# Minibinder design against a Biomphalaria Stn1 C-terminal domain protein

A phenylalanine on a strand, next to a leucine-rich helix, marks this site on the Stn1 C-terminal domain-containing protein from Biomphalaria. The binder is a three-helix miniprotein of 71 residues. All structures and binding outcomes here come from computer modelling, not measurement.

Target sequence: MCILMQKDASAKTDDLETAKRDALETLTSVLLHLESSNGCVLSRPGQIFEVIRPGCPLANKVMAIINEACAGGKNAERGCHRLQVEDTLRRSRDYSSVPACVVTYLLDCLETSSDLFMSEPQRYMALQT

Starting binder: SEREKEIKKEIRELVAEFVEIAMKLPDLSDEEIEELLKKLDRLEELKKKKGIDDNMKKVKKLLKKIKKINS

Predicted starting complex, target first:
């Protein structure tokens, strides 16, 4: 009878570790799917995910790109086209592989939070910089 | 409309908060697991009868399993 009780304790520990491993694998798969289908997270090296929201590192980079583009004169009246944002990101060290849906999600977030406004289809300007 | 904009913003914040806590797996406390479950329930409420997608339902089931084993 002591062996059965010892097996129960060991079985609970193994079951817990298996459940945690399964949950981590499932969560990782869910986050990758969310990245590709929705754009609300961005995968980074080492199984790291960045949450896409105003003030996140990618958001700060995109705000800087838009502000610089709009200060340059050629975009001052019309706003910065999202293709210029994507092209600048592609040439960056840290964000060269950002999926288009993540950029779409982020720009919509920043517009909803009133950090940006869409001056023309697919063109953005900063509000109250 | 303003109501649709506010609901969209709340959903985005719930997803963001969920992901930030969930990335602590496997080192989640029972209180953190319960918080994740509450956020999933709130997300289902905000999406009304559409519910959460099948992948998030799978995560919900696994979190409940972990909580049951710990209890």
């Amino acid at each position: 009878m002591c062996i059965l009780m010892q097996k129960d304790a060991s079985a609970k520990t193994d079951d817990l570790e298996t459940a945690k491993r399964d949950a981590l694998e499932t969560l990782t798969s869910v986050l990758l799917h969310l990245e590709s289908s929705n754009g609300c997270v961005l995968s980074r090296p080492g199984q790291i995910f960045e949450v896409i929201r105003p003030g996140c590192p990618l958001a700060n980079k995109v705000m800087a790109i838009i502000n610089e583009a709009c200060a340059g004169g050629k975009n001052a009246e019309r706003g910065c086209h999202r293709l210029q944002v994507e092209d600048t990101l592609r040439r960056s060290r840290d964000y060269s592989s950002v999926p288009a849906c993540v950029v779409t999600y982020l720009l919509d977030c920043l517009e909803t939070s009133s950090d940006l406004f869409m001056s023309e289809p697919q063109r953005y300007m900063a509000l109250q910089t | 409309s303003e109501r649709e904009k506010e609901i969209k913003k709340e959903i985005r914040e719930l997803v963001a908060e969920f992901v930030e806590i969930a990335m602590k797996l496997p080192d989640l406390s029972d209180e953190e697991i319960e918080e994740l479950l509450k956020k999933l329930d709130r997300l289902e409420e905000l999406k009304k009868k559409k519910g959460i997608d099948d992948n998030m339902k799978k995560v919900k089931k696994l979190l409940k399993k972990i909580k049951k084993i710990n209890s």

Each trial mutates the running best, which is initially the starting binder.

## Helix 1 and the loop that follows

Trial 1 is E17→S + V19→T. Binder E17 grazes target R53, and V19 rests against target L31, V41 and V51. Predicted binding weakens relative to the running best. S17 makes no lasting contact, and T19 loses V41. A hydroxyl may suit this nonpolar patch poorly, though either mutation could be responsible.

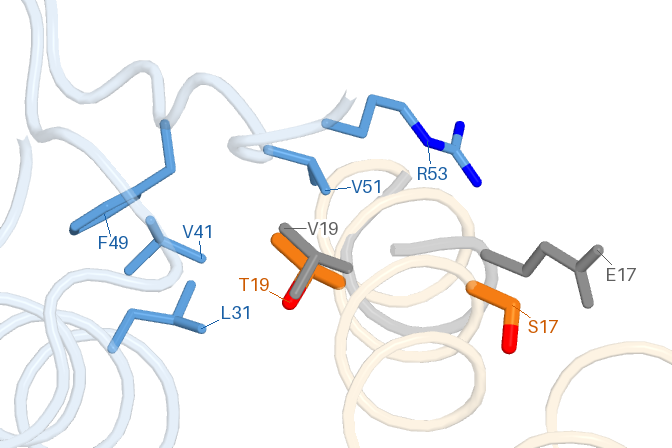
E17→S + V19→T near target L31, V41, V51 and R53, with old side chains gray, new ones orange and target residues blue. Here and below, any dashes link polar atoms that lie close in one sampled model; only those that persist from model to model count as bonds in the text.

Trial 2 is P26→F, replacing a loop proline that lies against target K20. Predicted affinity falls sharply. The model cannot place the binder reliably, so the contacts offer no explanation. Proline's rigidity may be what shapes this loop.

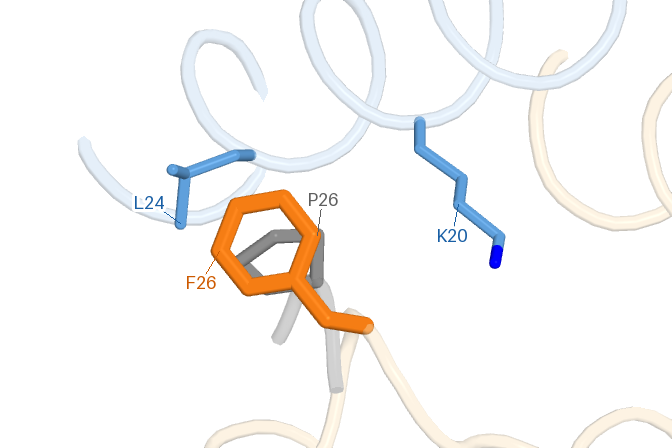
P26→F beside target K20 and L24.

Trial 3 is L25→V + K64→E. Binder L25 touches target A23, L24 and L27, while K64 has no regular partner. The mutations compromise predicted affinity. V25 keeps the same neighbors and E64 gains none, so the contacts leave the loss unexplained.

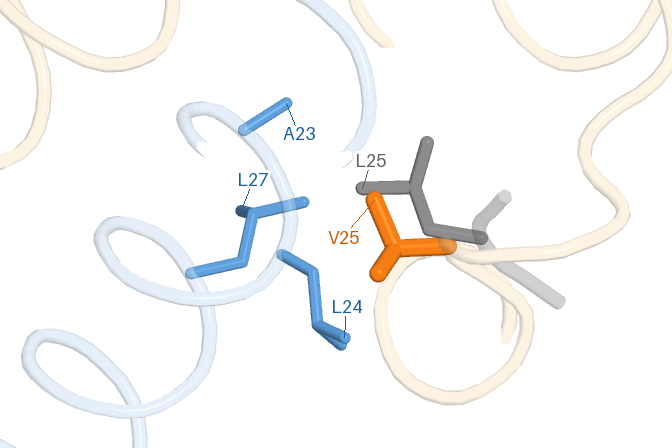
L25→V with target A23, L24 and L27.

Trial 4 is E20→D + A22→V. Binder E20 forms a salt bridge with target R53, and A22 meets target L27. Predicted binding is much weaker, and the placement becomes uncertain. The shorter aspartate might miss R53, or β-branched valine might fit the helix badly.

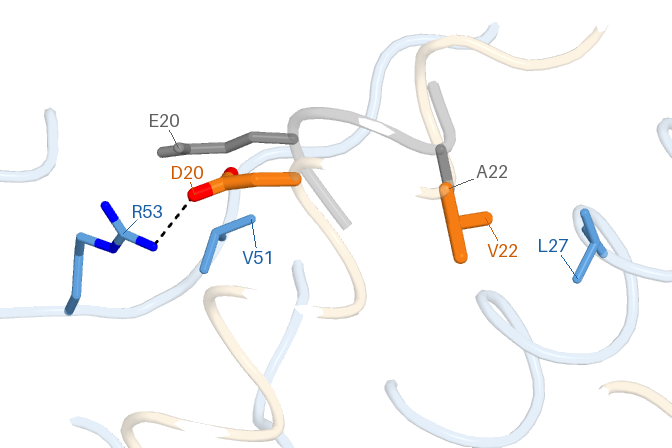
E20→D + A22→V near target L27, V51 and R53.

## Helices 1 and 3 against the target helix

Trial 5 is F18→M + L62→M. Binder F18 brushes target L27, and L62 sits on target D22, A23 and T26. Modelled affinity drops steeply, with no dependable arrangement of the complex. Flexible methionines may support the binder's fold less well, but the two effects cannot be separated.

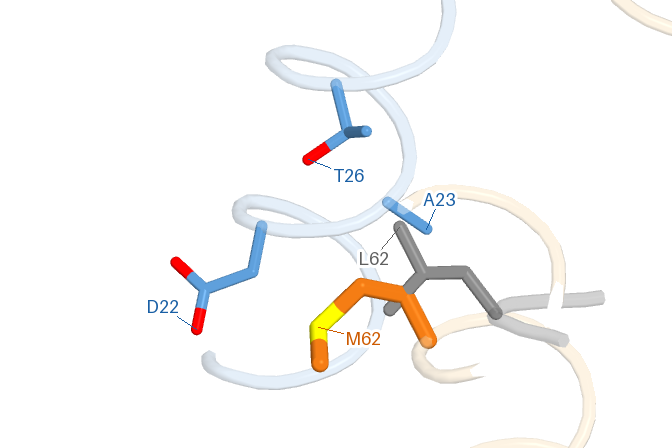
L62→M with target D22, A23 and T26.

Trial 6 is K24→E + L62→I. Binder K24 makes no consistent contact, and L62 again starts against target D22, A23 and T26. The pair reduces predicted affinity. I62 loses D22, binder L25 loses target A23, and E24 finds no partner. Isoleucine's shape may be at fault, though the charge reversal could also matter.

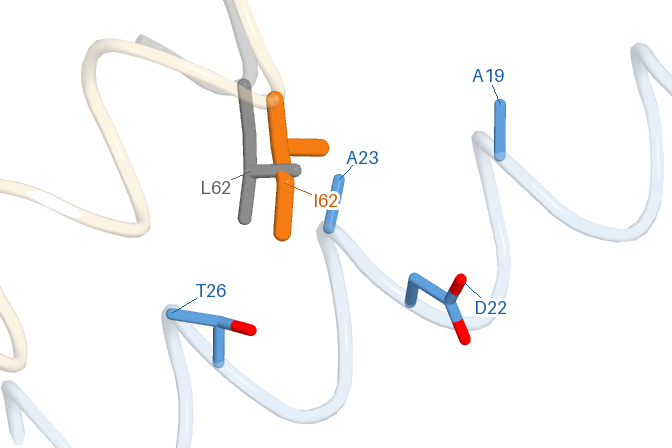
L62→I with target A19, D22, A23 and T26.

Trial 7 is A22→R + I66→H. Binder A22 touches target L27, and I66 lies against target A19 and K20. Predicted binding is greatly weakened, and the model settles on no clear placement. Both mutations bring polar groups into hydrophobic contacts, a plausible cost in either position.

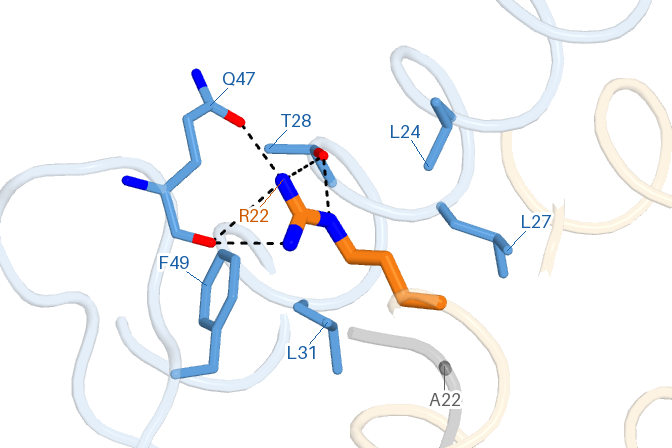
A22→R among target L24, L27, L31 and F49.

Trial 8 is M23→Y, at a binder methionine that leans on target F49. Expected affinity falls a long way. The resulting complex is too uncertain to interpret, although a rigid ring may not fit where methionine can bend.

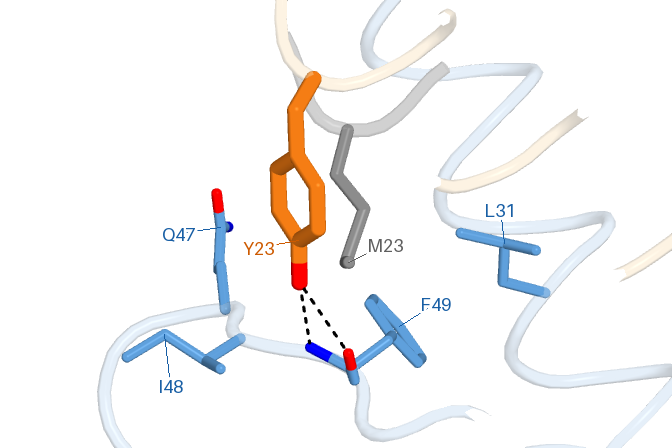
M23→Y beside target L31, Q47 and F49.

## The edges of the interface

Trial 9 is K47→N + I69→L. Binder K47 has no lasting contact, and I69 touches target L16. The pair boosts predicted affinity and joins the running best. L69 reaches target K12 and D15 as well as L16, while N47 has no partner yet. Leucine's wider reach is a plausible cause, but contacts also shift elsewhere: binder F18 gains target L31 as V19 loses it.

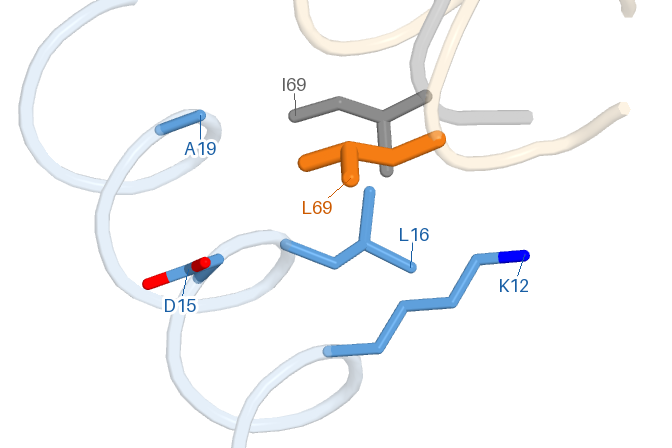
I69→L with target K12, D15, L16 and A19.

Trial 10 is R12→G + D54→V. Binder R12 lies on target Y105 and C109, and D54 has no regular partner. Predicted binding improves, and both mutations are carried forward. G12 only skims target N38, C40 and Y105, while V54 settles against target H33. The new nonpolar contact may help, as may the room left by arginine.

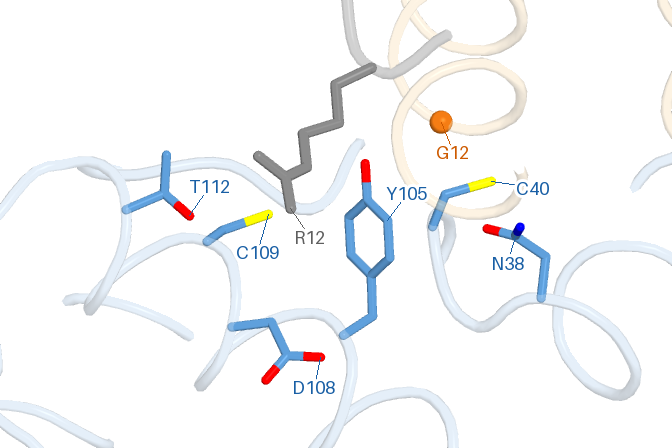
R12→G near target N38, C40, Y105 and C109.

## Around target L27

Trial 11 is A22→Y. In the running best, binder A22 only grazes target L27. Predicted affinity rises, and Y22 is kept. Its side chain nestles among target L24, L27, T28, L31 and F49 and hydrogen-bonds to T28. Binder F18 also gains target V30 and L34. Tyrosine appears to fill a hydrophobic hollow while satisfying a polar group at its rim.

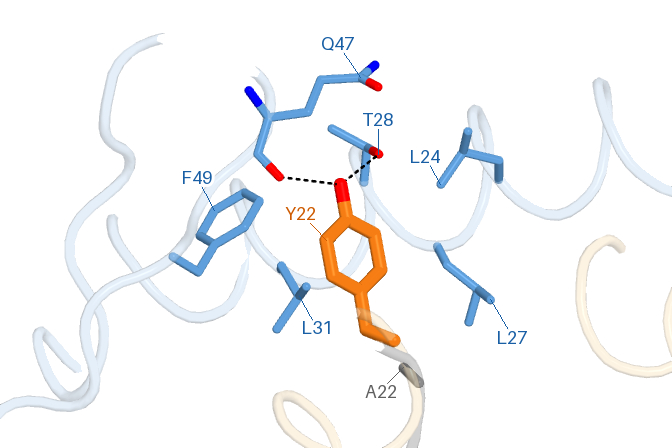
A22→Y among target L24, L27, T28, L31 and F49.

Trial 12 is V59→A, where the binder's valine touches target T26 and L27. The mutation strengthens predicted binding and is adopted. A59 retains only L27, and binder V54 picks up target L34. A smaller side chain may let the helices sit closer, and alanine also favors helical structure.

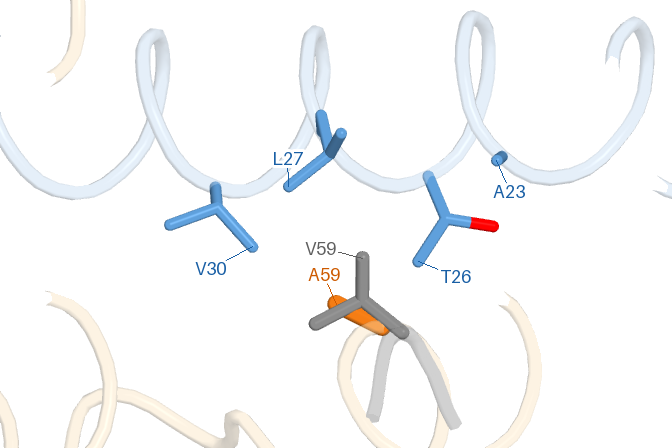
V59→A with target A23, T26, L27 and V30.

Trial 13 is Y22→E. Binder Y22 contacts target L24, L27, L31 and F49 and hydrogen-bonds to T28. Predicted binding is weaker than for the running best. E22 hydrogen-bonds to both the side chain and backbone of T28 but loses L31 and F49. Polar bonding apparently cannot replace the ring's hydrophobic packing.

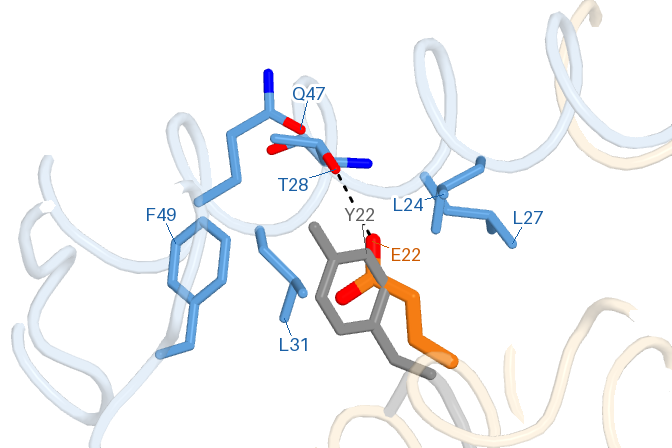
Y22→E among target L24, L27, T28, L31 and F49.

Trial 14 is L25→I, at a binder leucine now touching target L24 and L27. Modelled affinity holds roughly steady, and the running best keeps leucine. I25 loses L27, while the backbone of binder P26 gains a hydrogen bond to target K20. These changes may offset each other.

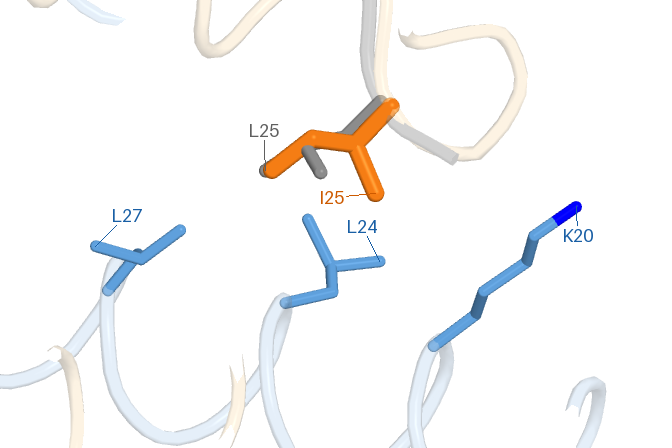
L25→I with target K20, L24 and L27.

## Near target H33, N38 and Y105

Trial 15 is I11→L. Binder I11 makes light contact with target N38 and C40. The mutation lowers predicted affinity. L11 only brushes N38, binder V15 loses target V41, and F18 loses target V30 and L34. Isoleucine may matter mainly for how it seats helix 1.

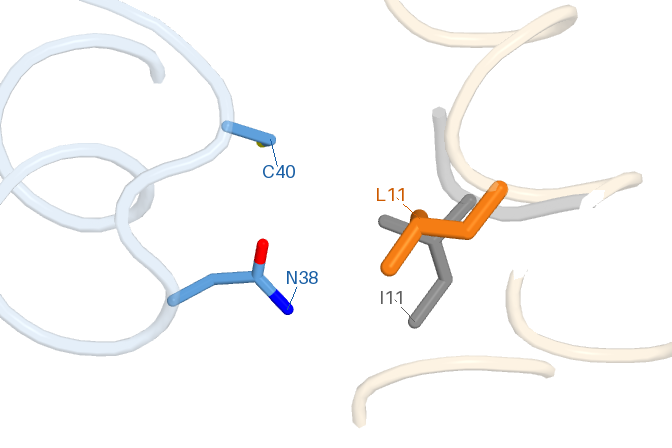
I11→L beside target N38 and C40.

Trial 16 is V54→D, restoring the starting residue where the binder's valine touches target H33 and L34. Predicted binding weakens. D54 has no stable partner, and although binder I52 takes over H33 and L34, V15 and F18 lose contacts. This single reversal supports a contribution from valine in trial 10, probably because it covers a surface that aspartate suits poorly.

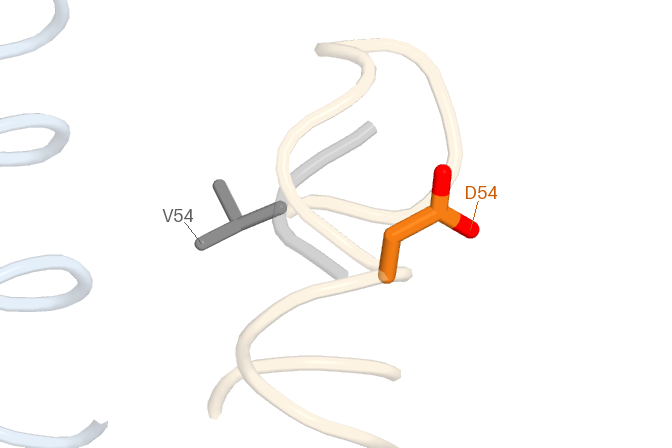
V54→D, with the old binder overlaid on the new pose and no target residue near enough to draw.

Trial 17 is L36→V + N47→M. Binder L36 touches target L27, and N47 now hydrogen-bonds to target N38. Expected affinity falls. V36 no longer reaches L27, and M47 trades the hydrogen bond for packing against target L34 and N38. Either loss could account for the result.

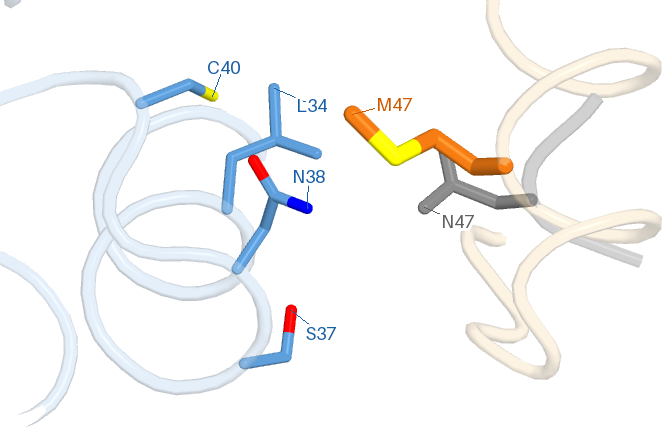
N47→M with target L34, S37, N38 and C40.

Trial 18 is G12→M, where the binder's glycine just skims target Y105. The mutation compromises predicted affinity. M12 meets target R53, but binder K8, V15 and L36 lose their packing against target Y105, V41 and L27, respectively. A long side chain here may nudge the binder away from the surface.

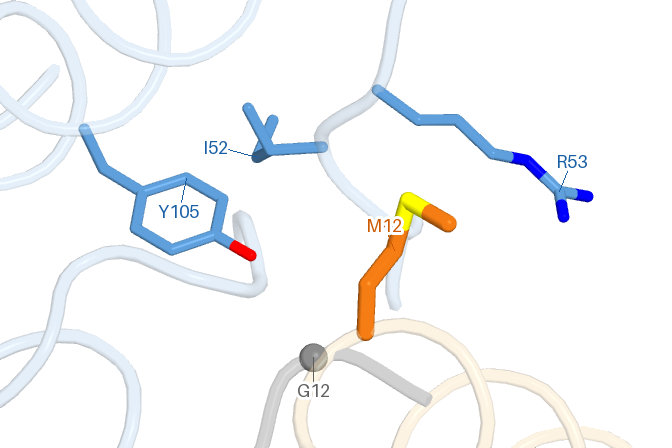
G12→M near target I52, R53 and Y105.

## The resulting complex

The best design comes from trial 12 and carries R12→G + A22→Y + K47→N + D54→V + V59→A + I69→L. It is predicted to bind far better than the starting binder, and its interface is modelled with confidence.

Final binder: SEREKEIKKEIGELVAEFVEIYMKLPDLSDEEIEELLKKLDRLEELNKKKGIDVNMKKAKKLLKKIKKLNS

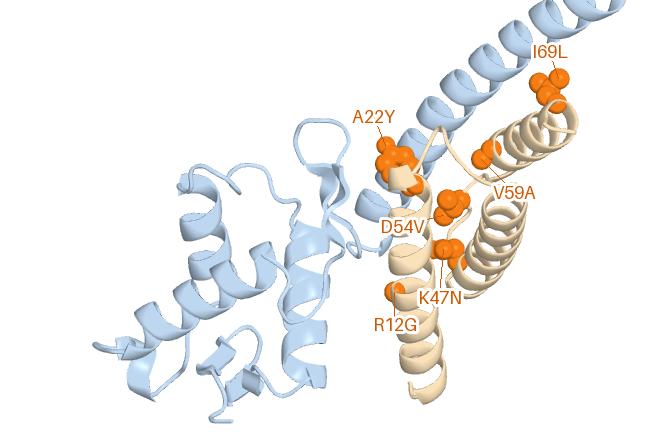
The final complex, with the target pale blue, the binder pale orange and side chains that differ from the start as orange spheres.

## What the target wants

The predictions favor hydrophobic coverage of the target helix around L27 and the neighboring strands. Tyrosine at binder position 22 is central, reaching target L31 and F49 while hydrogen-bonding to T28, and it is preferred over both alanine and glutamate. Binder F18, L25, L36 and L40 also surround L27, while V15, A16 and V19 cover the strands. Position 25 tolerates isoleucine.

Elsewhere on the binder, the models prefer a nonpolar valine at 54 against target H33 and L34, a small alanine at 59, glycine over methionine at 12, and isoleucine over leucine at 11. Binder L62, I66 and L69 follow the target helix toward K12. At the rim, binder K8 forms a salt bridge with target D108, and N47 and K50 hydrogen-bond to target N38. The individual value of these helix 3 and rim contacts is untested.

The predictions argue against P26→F and M23→Y in the binder, and against acidic residues at 22 or 54. Paired mutations that alter F18, V19, E20, L36, L62 or I66 also fare worse, though no one of those positions is shown to be the cause.